# Design review: a minibinder against inorganic pyrophosphatase

The target is inorganic pyrophosphatase from a Flavobacteriales bacterium.

Target sequence: MSSFSPYHLKLVDENFPYKIPAYIEVSKNSRFKYEWDDKLNTLVLDRILHSSVVYPYNYGFFPQTLCDDGDPLDVLVMCDGELLPGSVVFVRPICYMIMEDEKGQDEKVLAVVDKDPRLNEIETMNDIPKHIIHEITNFFETYKILEKDKWVKVGDWKNKEETLQLIRDSNETYKQNL

Starting binder sequence: QEYTDDDLYKMYRVYRMTRFLFKLVKEAMESGSEHDIAKVAFNYARILKVAAGSEPAQELFRDRLAEFLQ

In silico complex, binder last:
């Protein structure tokens, strides 16, 4: 019997890439980093954050995307609350940040939950309070500081059109690697 | 040697992409399937396209390939 894999969850959306599904791995306010394990067909605890920090927003990935390193494109999902790990929510992408770590460059998209009317007025990064951007930046620059030989440097934040193009490109890469 | 911002960006991408490529090569060697071989060819071409226009990125790719093949 074939099993569910969130890596391949179909992007059934009349408005791709403006509204797309995100698979949640880590709840807002959690220090427990779960990751989907396709061999075990379940979320597996990858690690518990070593310092006194928590994920500032819900965190997961976009199904049917593939980045340079062969992993799905990661996303932080803003909403007023903690989303259940293993759930799927539809989001509107807003911006993304470039970060570099000991394994090279990575991207993290910031998106808002589509079904929360409190977020309807957020369309671009200019609509997000700058301190939220600073908090996300600070979290990623520091969350691995107590881990041996690990480091993060956050670079530029990219606008909405660049984010949508990143999603299109990562979806195309996914399709070519089926 | 001074690298432009564009050179550094492409070199970082090439580094991550070659790690994925080498994983795909190992998988293709184990399976021998035409499907896995096609994935290798596609991703090799992607790296060439990303590195285009940056001699440092192209050199990084060649150096990484040489190291992997030893």
């Amino acid at each position: 019997m074939s099993s569910f894999s969130p890596y391949h969850l179909k992007l059934v959306d009349e408005n791709f890439p403006y509204k797309i599904p995100a698979y949640i791995e880590v709840s807002k306010n959690s220090r427990f980093k779960y990751e989907w394990d396709d061999k075990l067909n379940t979320l597996v605890l990858d690690r518990i954050l070593h310092s006194s920090v928590v994920y500032p927003y819900n965190y997961g990935f976009f199904p049917q995307t593939l980045c340079d390193d062969g992993d799905p494109l990661d996303v932080l999902v803003m909403c007023d609350g903690e989303l259940l790990p293993g759930s799927v929510v539809f989001v509107r992408p807003i911006c993304y940040m470039i970060m570099e770590d000991e394994k090279g460059q990575d991207e993290k998209v910031l998106a808002v939950v589509d079904k929360d009317p409190r977020l309807n007025e957020i369309e671009t990064m200019n609509d997000i309070p700058k301190h939220i951007i600073h908090e996300i930046t600070n979290f990623f620059e520091t969350y691995k500081i107590l881990e041996k030989d690990k480091w993060v440097k956050v670079g530029d934040w990219k606008n909405k059109e660049e984010t949508l193009q990143l999603i299109r490109d990562s979806n195309e890469t996914y399709k070519q690697n089926l | 040697q001074e690298y432009t911002d564009d050179d550094l960006y492409k070199m970082y991408r090439v580094y991550r992409m070659t790690r994925f490529l080498f994983k795909l090569v190992k998988e293709a060697m184990e399976s021998g399937s035409e499907h896995d071989i096609a994935k290798v060819a596609f991703n090799y071409a992607r790296i060439l396209k990303v590195a285009a226009g940056s001699e440092p990125a192209q050199e990084l790719f060649r150096d990484r390939l040489a190291e992997f093949l030893q």

All structures and binding effects here are model predictions, and experiments might show something different.

## 1. Y12F, M17L and N43P

With Y12F, M17L and N43P together, predicted affinity decreases sharply, so the starting sequence remains the working design. Originally, binder Tyr12 hydrogen-bonds to target Glu100, binder Met17 rests against target Asp68, and binder Asn43 hydrogen-bonds to target Asn177. The mutant cannot be placed reliably on the target. Proline probably disrupts the binder's second helix, but the individual effects cannot be separated.

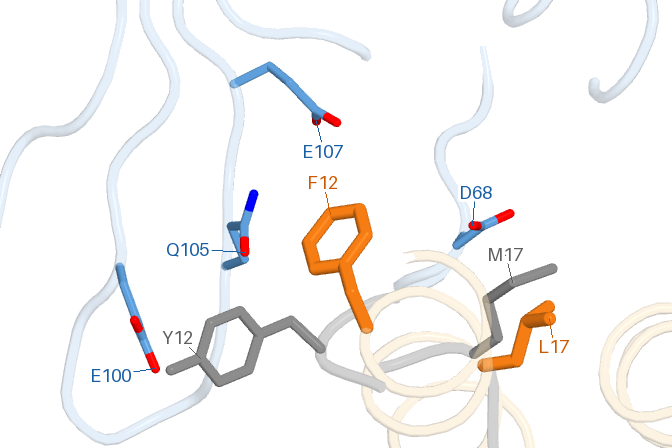
Y12F and M17L near target Asp68, Glu100 and Gln105, with old side chains in gray, new ones in orange and target residues in blue. Throughout, dashed lines are the polar contacts of just the one model drawn; the description keeps to bonds found in a majority of the models.

## 2. F20W

F20W leaves computed binding about the same and is not kept. Phe20, in the binder's first helix, covers target loop residues Leu66, Asp69 and Gly70. Tryptophan covers them too and extends to target Thr173 and Asn177, while binder His35 stops packing against target Leu178. The site evidently has room for a larger ring, though the gains and the loss may cancel.

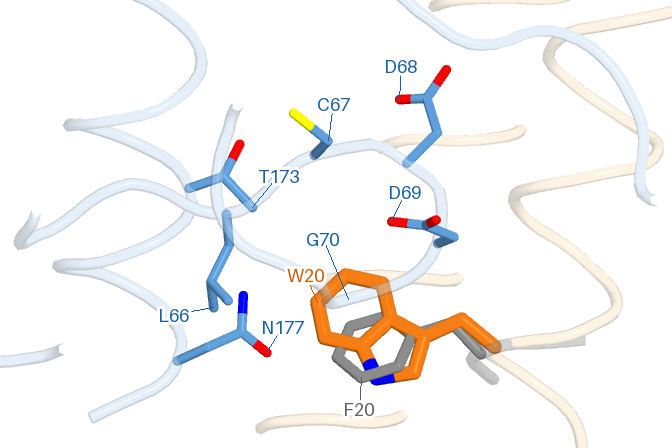
F20W beside target Leu66, Asp69, Gly70, Thr173 and Asn177.

## 3. R16T

The R16T design is predicted to bind more tightly and becomes the working design. Arg16, in the binder's first helix, forms a salt bridge with target Asp69 and a hydrogen bond to the backbone of target Gln105. Threonine gives up the salt bridge but preserves that backbone bond and the packing against target Asp68 and Asp69. Binder Tyr15 now meets target Gly104, while binder Tyr12 loses its hydrogen bond to target Glu100. A shorter polar side chain may let the helix settle closer to both loops.

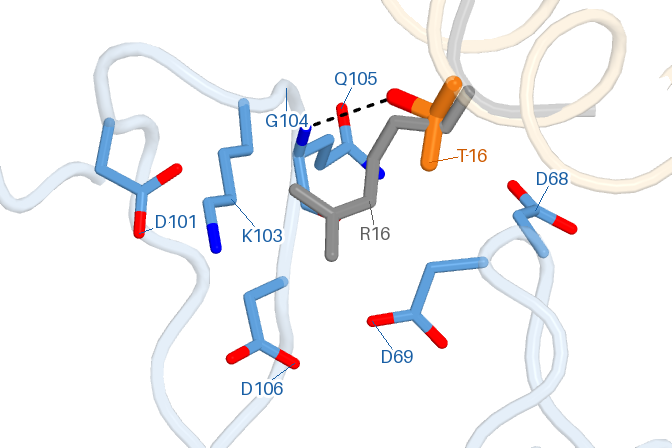
R16T among target Asp68, Asp69, Gly104 and Gln105.

## 4. M17A, F20L and H35K

Combining M17A, F20L and H35K makes the modelled interface deteriorate severely, and none is retained. Binder Ala17 still touches target Asp68, but binder Leu20 reaches only Gly70 of the target patch that phenylalanine covers. In the binder's second helix, His35 packs against target Leu178 and bonds to its backbone, whereas lysine only grazes it. Reduced contact at several sites probably contributes.

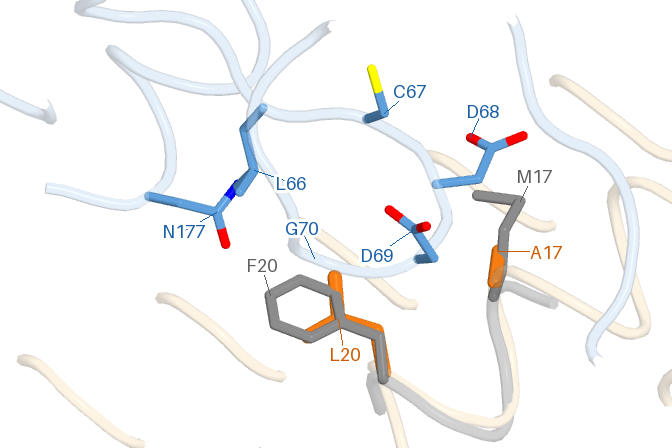
F20L and M17A along the target loop from Leu66 to Gly70.

## 5. F42L

Computed binding goes up with F42L, which joins R16T in the working design. Phe42, in the binder's second helix, makes only marginal contact with target Gln176. Leucine sits against both Gln176 and Asn177 on the target's final helix. Its smaller, branched side chain appears to fit this surface better than a rigid ring does.

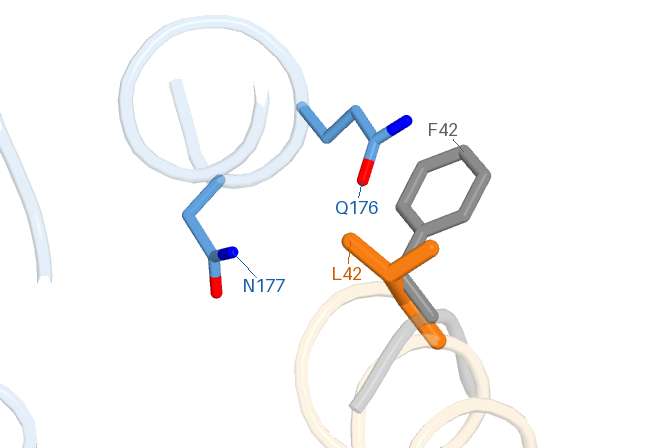
F42L facing target Gln176 and Asn177.

## 6. T16V

The T16V design is predicted to bind far more weakly and is set aside. Valine resembles threonine in shape and still lies against target Asp68 and Asp69, but it has no hydroxyl to bond with the backbone of target Gln105. The binder shifts, losing its Tyr12 bond to the target Asp101 backbone and the packing of its Tyr15 and Arg19 against target Gly104 and Lys103. This suggests that the hydroxyl aligns the first helix with that whole loop.

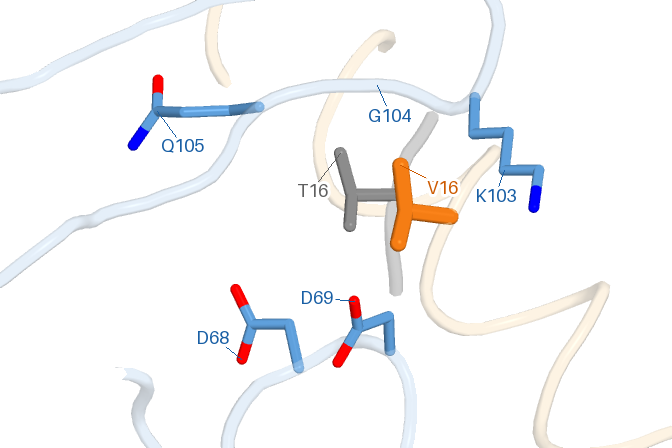
T16V near target Asp68, Asp69, Lys103, Gly104 and Gln105.

## 7. F20L

With F20L alone, predicted affinity decreases steeply, and the working design keeps Phe20. Leucine remains in contact with target Asp69 and Gly70 but no longer reaches target Leu66. A broad aromatic face probably spans this loop and its hydrophobic side chain in a way that leucine cannot. The same swap that helps at binder position 42 is costly here.

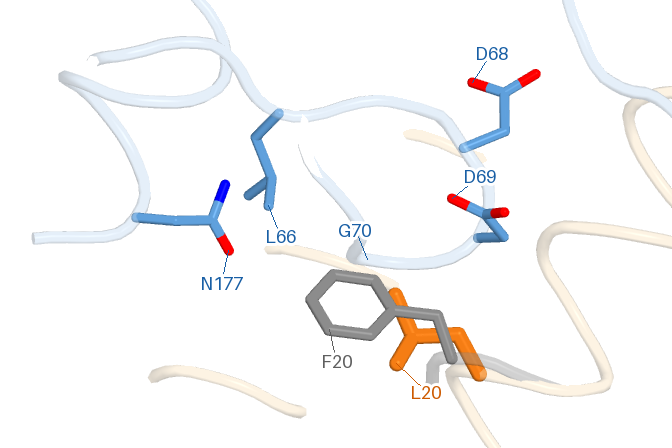
F20L next to target Leu66, Asp69 and Gly70.

## 8. M17P

M17P sends computed binding far down and is dropped. Binder Met17 leans on target Asp68, whereas the proline variant has no dependable bound arrangement. Proline lacks the backbone amide hydrogen that a helix needs, so it probably distorts the segment carrying binder Thr16 and Phe20. This says little about whether methionine itself is required.

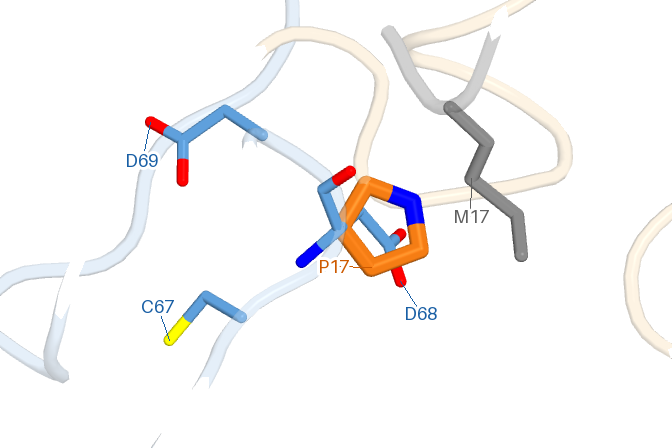
M17P laid onto the earlier design's pose, near target Cys67, Asp68 and Asp69.

## 9. Y15N, R19W and R46S

Under Y15N, R19W and R46S, the modelled interface deteriorates greatly, leaving the working design unchanged. Binder Asn15 loses tyrosine's contact with target Gly104. Binder Trp19 merely brushes target Lys103, where arginine both packs and bonds to the backbone. Binder Ser46 cannot reproduce arginine's salt bridge with target Asp68, and binder Leu42 comes away from target Gln176 and Asn177. Both helices lose contacts, so no single mutation can be blamed.

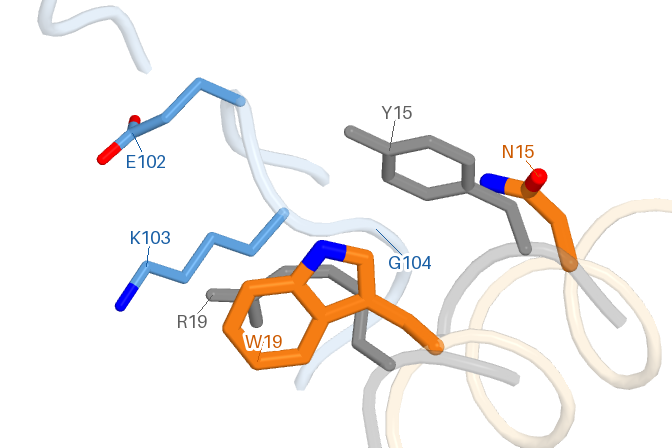
Y15N and R19W beside target Glu102, Lys103 and Gly104.

## 10. N43E

The N43E design is predicted to bind much more weakly, so binder Asn43 stays. Asparagine hydrogen-bonds to target Asn177, which glutamate hardly contacts. Across the interface, binder Tyr12 also loses interactions with target Asp101, Gly104 and Gln105. Glutamate's charged side chain cannot donate a hydrogen bond, and it may be unwelcome near an already acidic site.

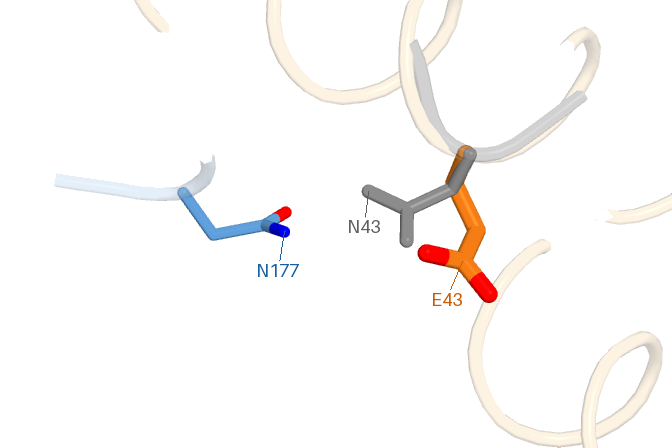
N43E opposite target Asn177.

## 11. R19Y

Predicted affinity decreases with R19Y, and the mutation is not carried forward. Binder Arg19 lies along target Lys103 and hydrogen-bonds to its backbone. Tyrosine does neither and only skims target Asp69, while binder Tyr12 loses its bond to target Asp101 and its packing against target Gln105. A long, flexible hydrogen-bond donor seems better able to reach this loop than a ring.

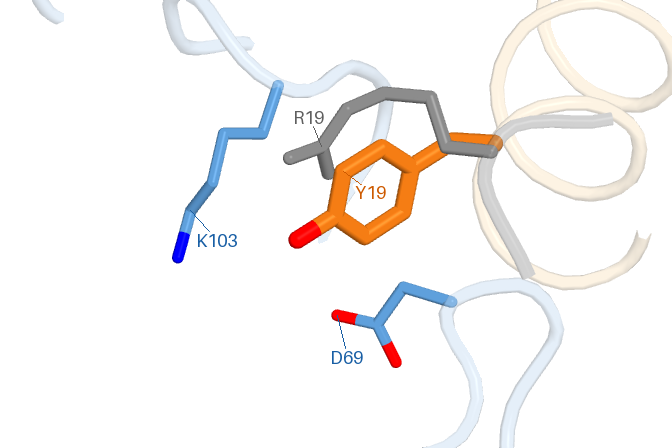
R19Y with target Asp69 and Lys103.

## 12. K39M

With K39M, computed binding goes down sharply, and the working design retains lysine. Both side chains extend from the binder's second helix to rest against target Asn177, so the local contact does not explain the result. Elsewhere, binder Tyr12 loses its bond to the target Asp101 backbone and binder Phe20 leaves target Leu66. Removing a positive charge may reduce attraction to this acidic surface.

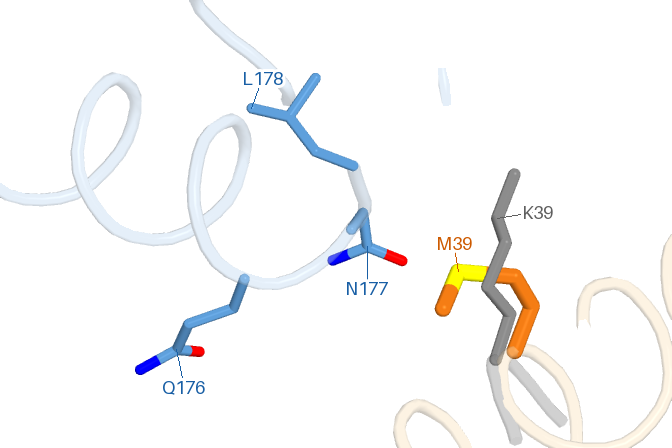
K39M alongside target Gln176, Asn177 and Leu178.

## 13. Y12W, T16V and R19K

The design carrying Y12W, T16V and R19K is predicted to bind far more weakly and is discarded. Binder Trp12 still touches target Glu100 and Gln105 but lacks tyrosine's bonds to the backbone of target Asp101 and Gly104. Binder Val16 again forfeits the bond to target Gln105, and it contacts target Gly104 while binder Tyr15 ceases to. Binder Lys19 keeps the bond to target Lys103 without the packing. Given design 6, T16V could be enough to explain the decline.

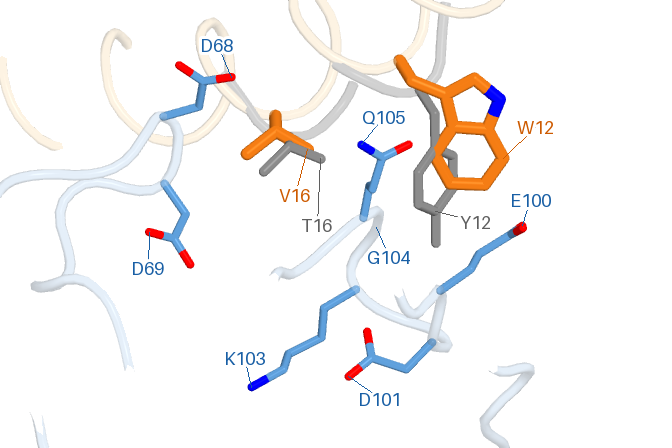
T16V and Y12W near target Asp68, Asp69, Glu100, Gly104 and Gln105.

## 14. Y12G, F20W and V25A

With Y12G, F20W and V25A, the modelled interface improves, and all three enter the working design. Binder Gly12 surrenders tyrosine's packing and backbone bonds, keeping only a faint contact with target Gln105. Binder Trp20 covers target Leu66, Asp69 and Gly70, as phenylalanine does, and neither valine nor alanine at binder position 25 consistently meets the target. These contacts do not account for the gain, and F20W alone is neutral in the starting sequence. Binder Tyr12 is nevertheless dispensable in this combination.

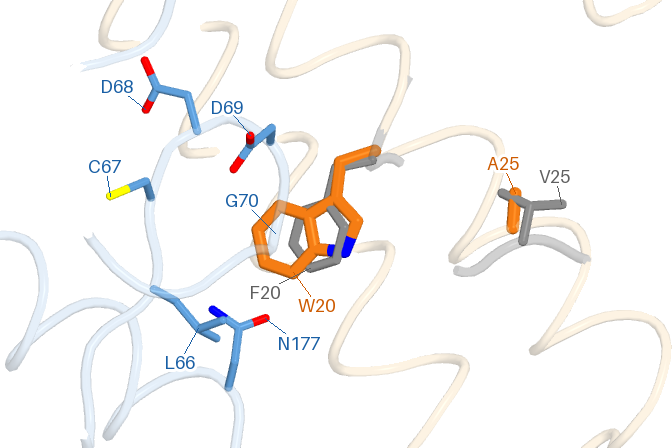
F20W and V25A, with target Leu66, Asp69, Gly70 and Asn177.

## 15. R13G, L42I and R46E

When R13G, L42I and R46E are combined, predicted affinity decreases drastically, and none is adopted. In the working design, binder Arg13 and Arg46 both form salt bridges with target Asp68, Arg46 also bonds to target Thr173, and binder Leu42 rests on target Gln176 and Asn177. No convincing complex emerges for the mutant. Removing one positive charge and reversing the other is a plausible cause, although glycine may also loosen the helix and isoleucine may fit differently.

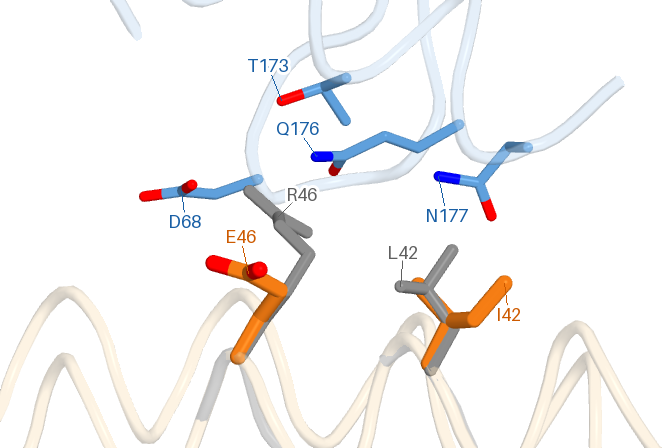
R46E and L42I overlaid on the earlier design's pose, near target Asp68, Thr173, Gln176 and Asn177.

## 16. W20G

W20G makes computed binding go down steeply, so binder Trp20 remains. Glycine loses target Leu66 and scarcely meets target Asp69 and Gly70, while binder Arg46 stops packing against target Thr173. New polar contacts appear: binder Tyr15 bonds to the target Glu102 backbone, and binder Lys23 and Glu30 form salt bridges with target Asp71 and Lys39, respectively. They apparently cannot make up for the missing aromatic surface.

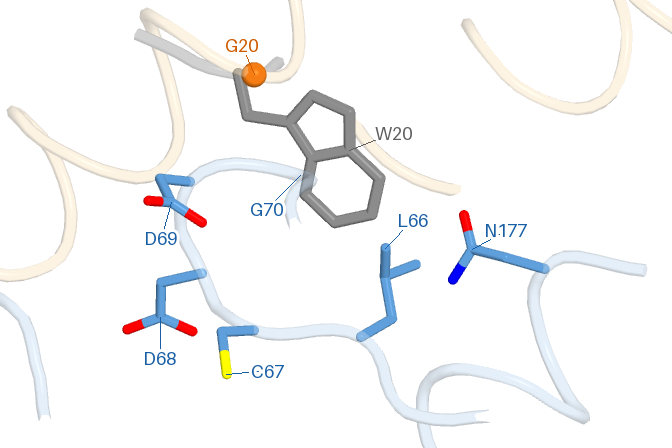
W20G beside the target loop from Leu66 to Gly70.

## The final design and what the target wants

Design 14 is the best overall. It carries Y12G, R16T, F20W, V25A and F42L, has a confidently modelled interface, and is predicted to bind far more tightly than the starting binder.

Final binder sequence: QEYTDDDLYKMGRVYTMTRWLFKLAKEAMESGSEHDIAKVALNYARILKVAAGSEPAQELFRDRLAEFLQ

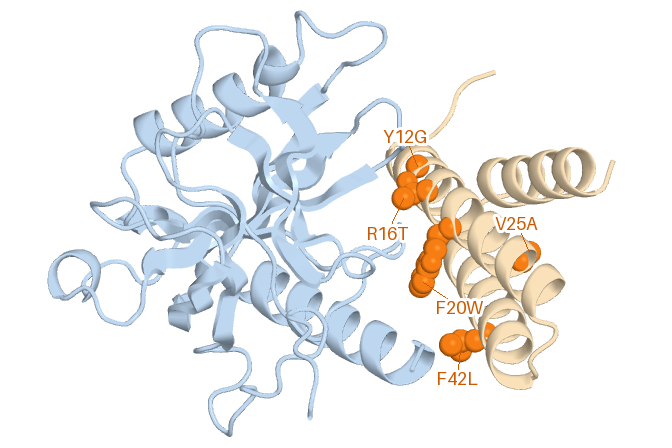
The final complex, with the target in pale blue, the binder in pale orange and side chains that differ from the start as orange spheres.

On the binder's first helix, the predictions favor a small hydrogen-bonding residue, threonine, at position 16 to engage the backbone of target Gln105. Position 20 calls for phenylalanine or tryptophan over target Leu66, Asp69 and Gly70, and arginine is preferred to tyrosine at 19, beside target Lys103.

On the second helix, they favor leucine at 42 against target Gln176 and Asn177, asparagine at 43 to bond with Asn177, and lysine at 39, perhaps for its charge. Binder Arg13 and Arg46 pair with target Asp68, while binder Tyr15 and Met17 add packing. These look worth keeping, though the evidence comes only from combined mutations or proline.

The predictions argue against proline within the binder's helices, valine at 16, smaller nonaromatic residues at 20, methionine at 39 and glutamate at 43. They also caution against valuing every contact equally, since the final design does without both the Arg16 salt bridge and the Tyr12 hydrogen bonds.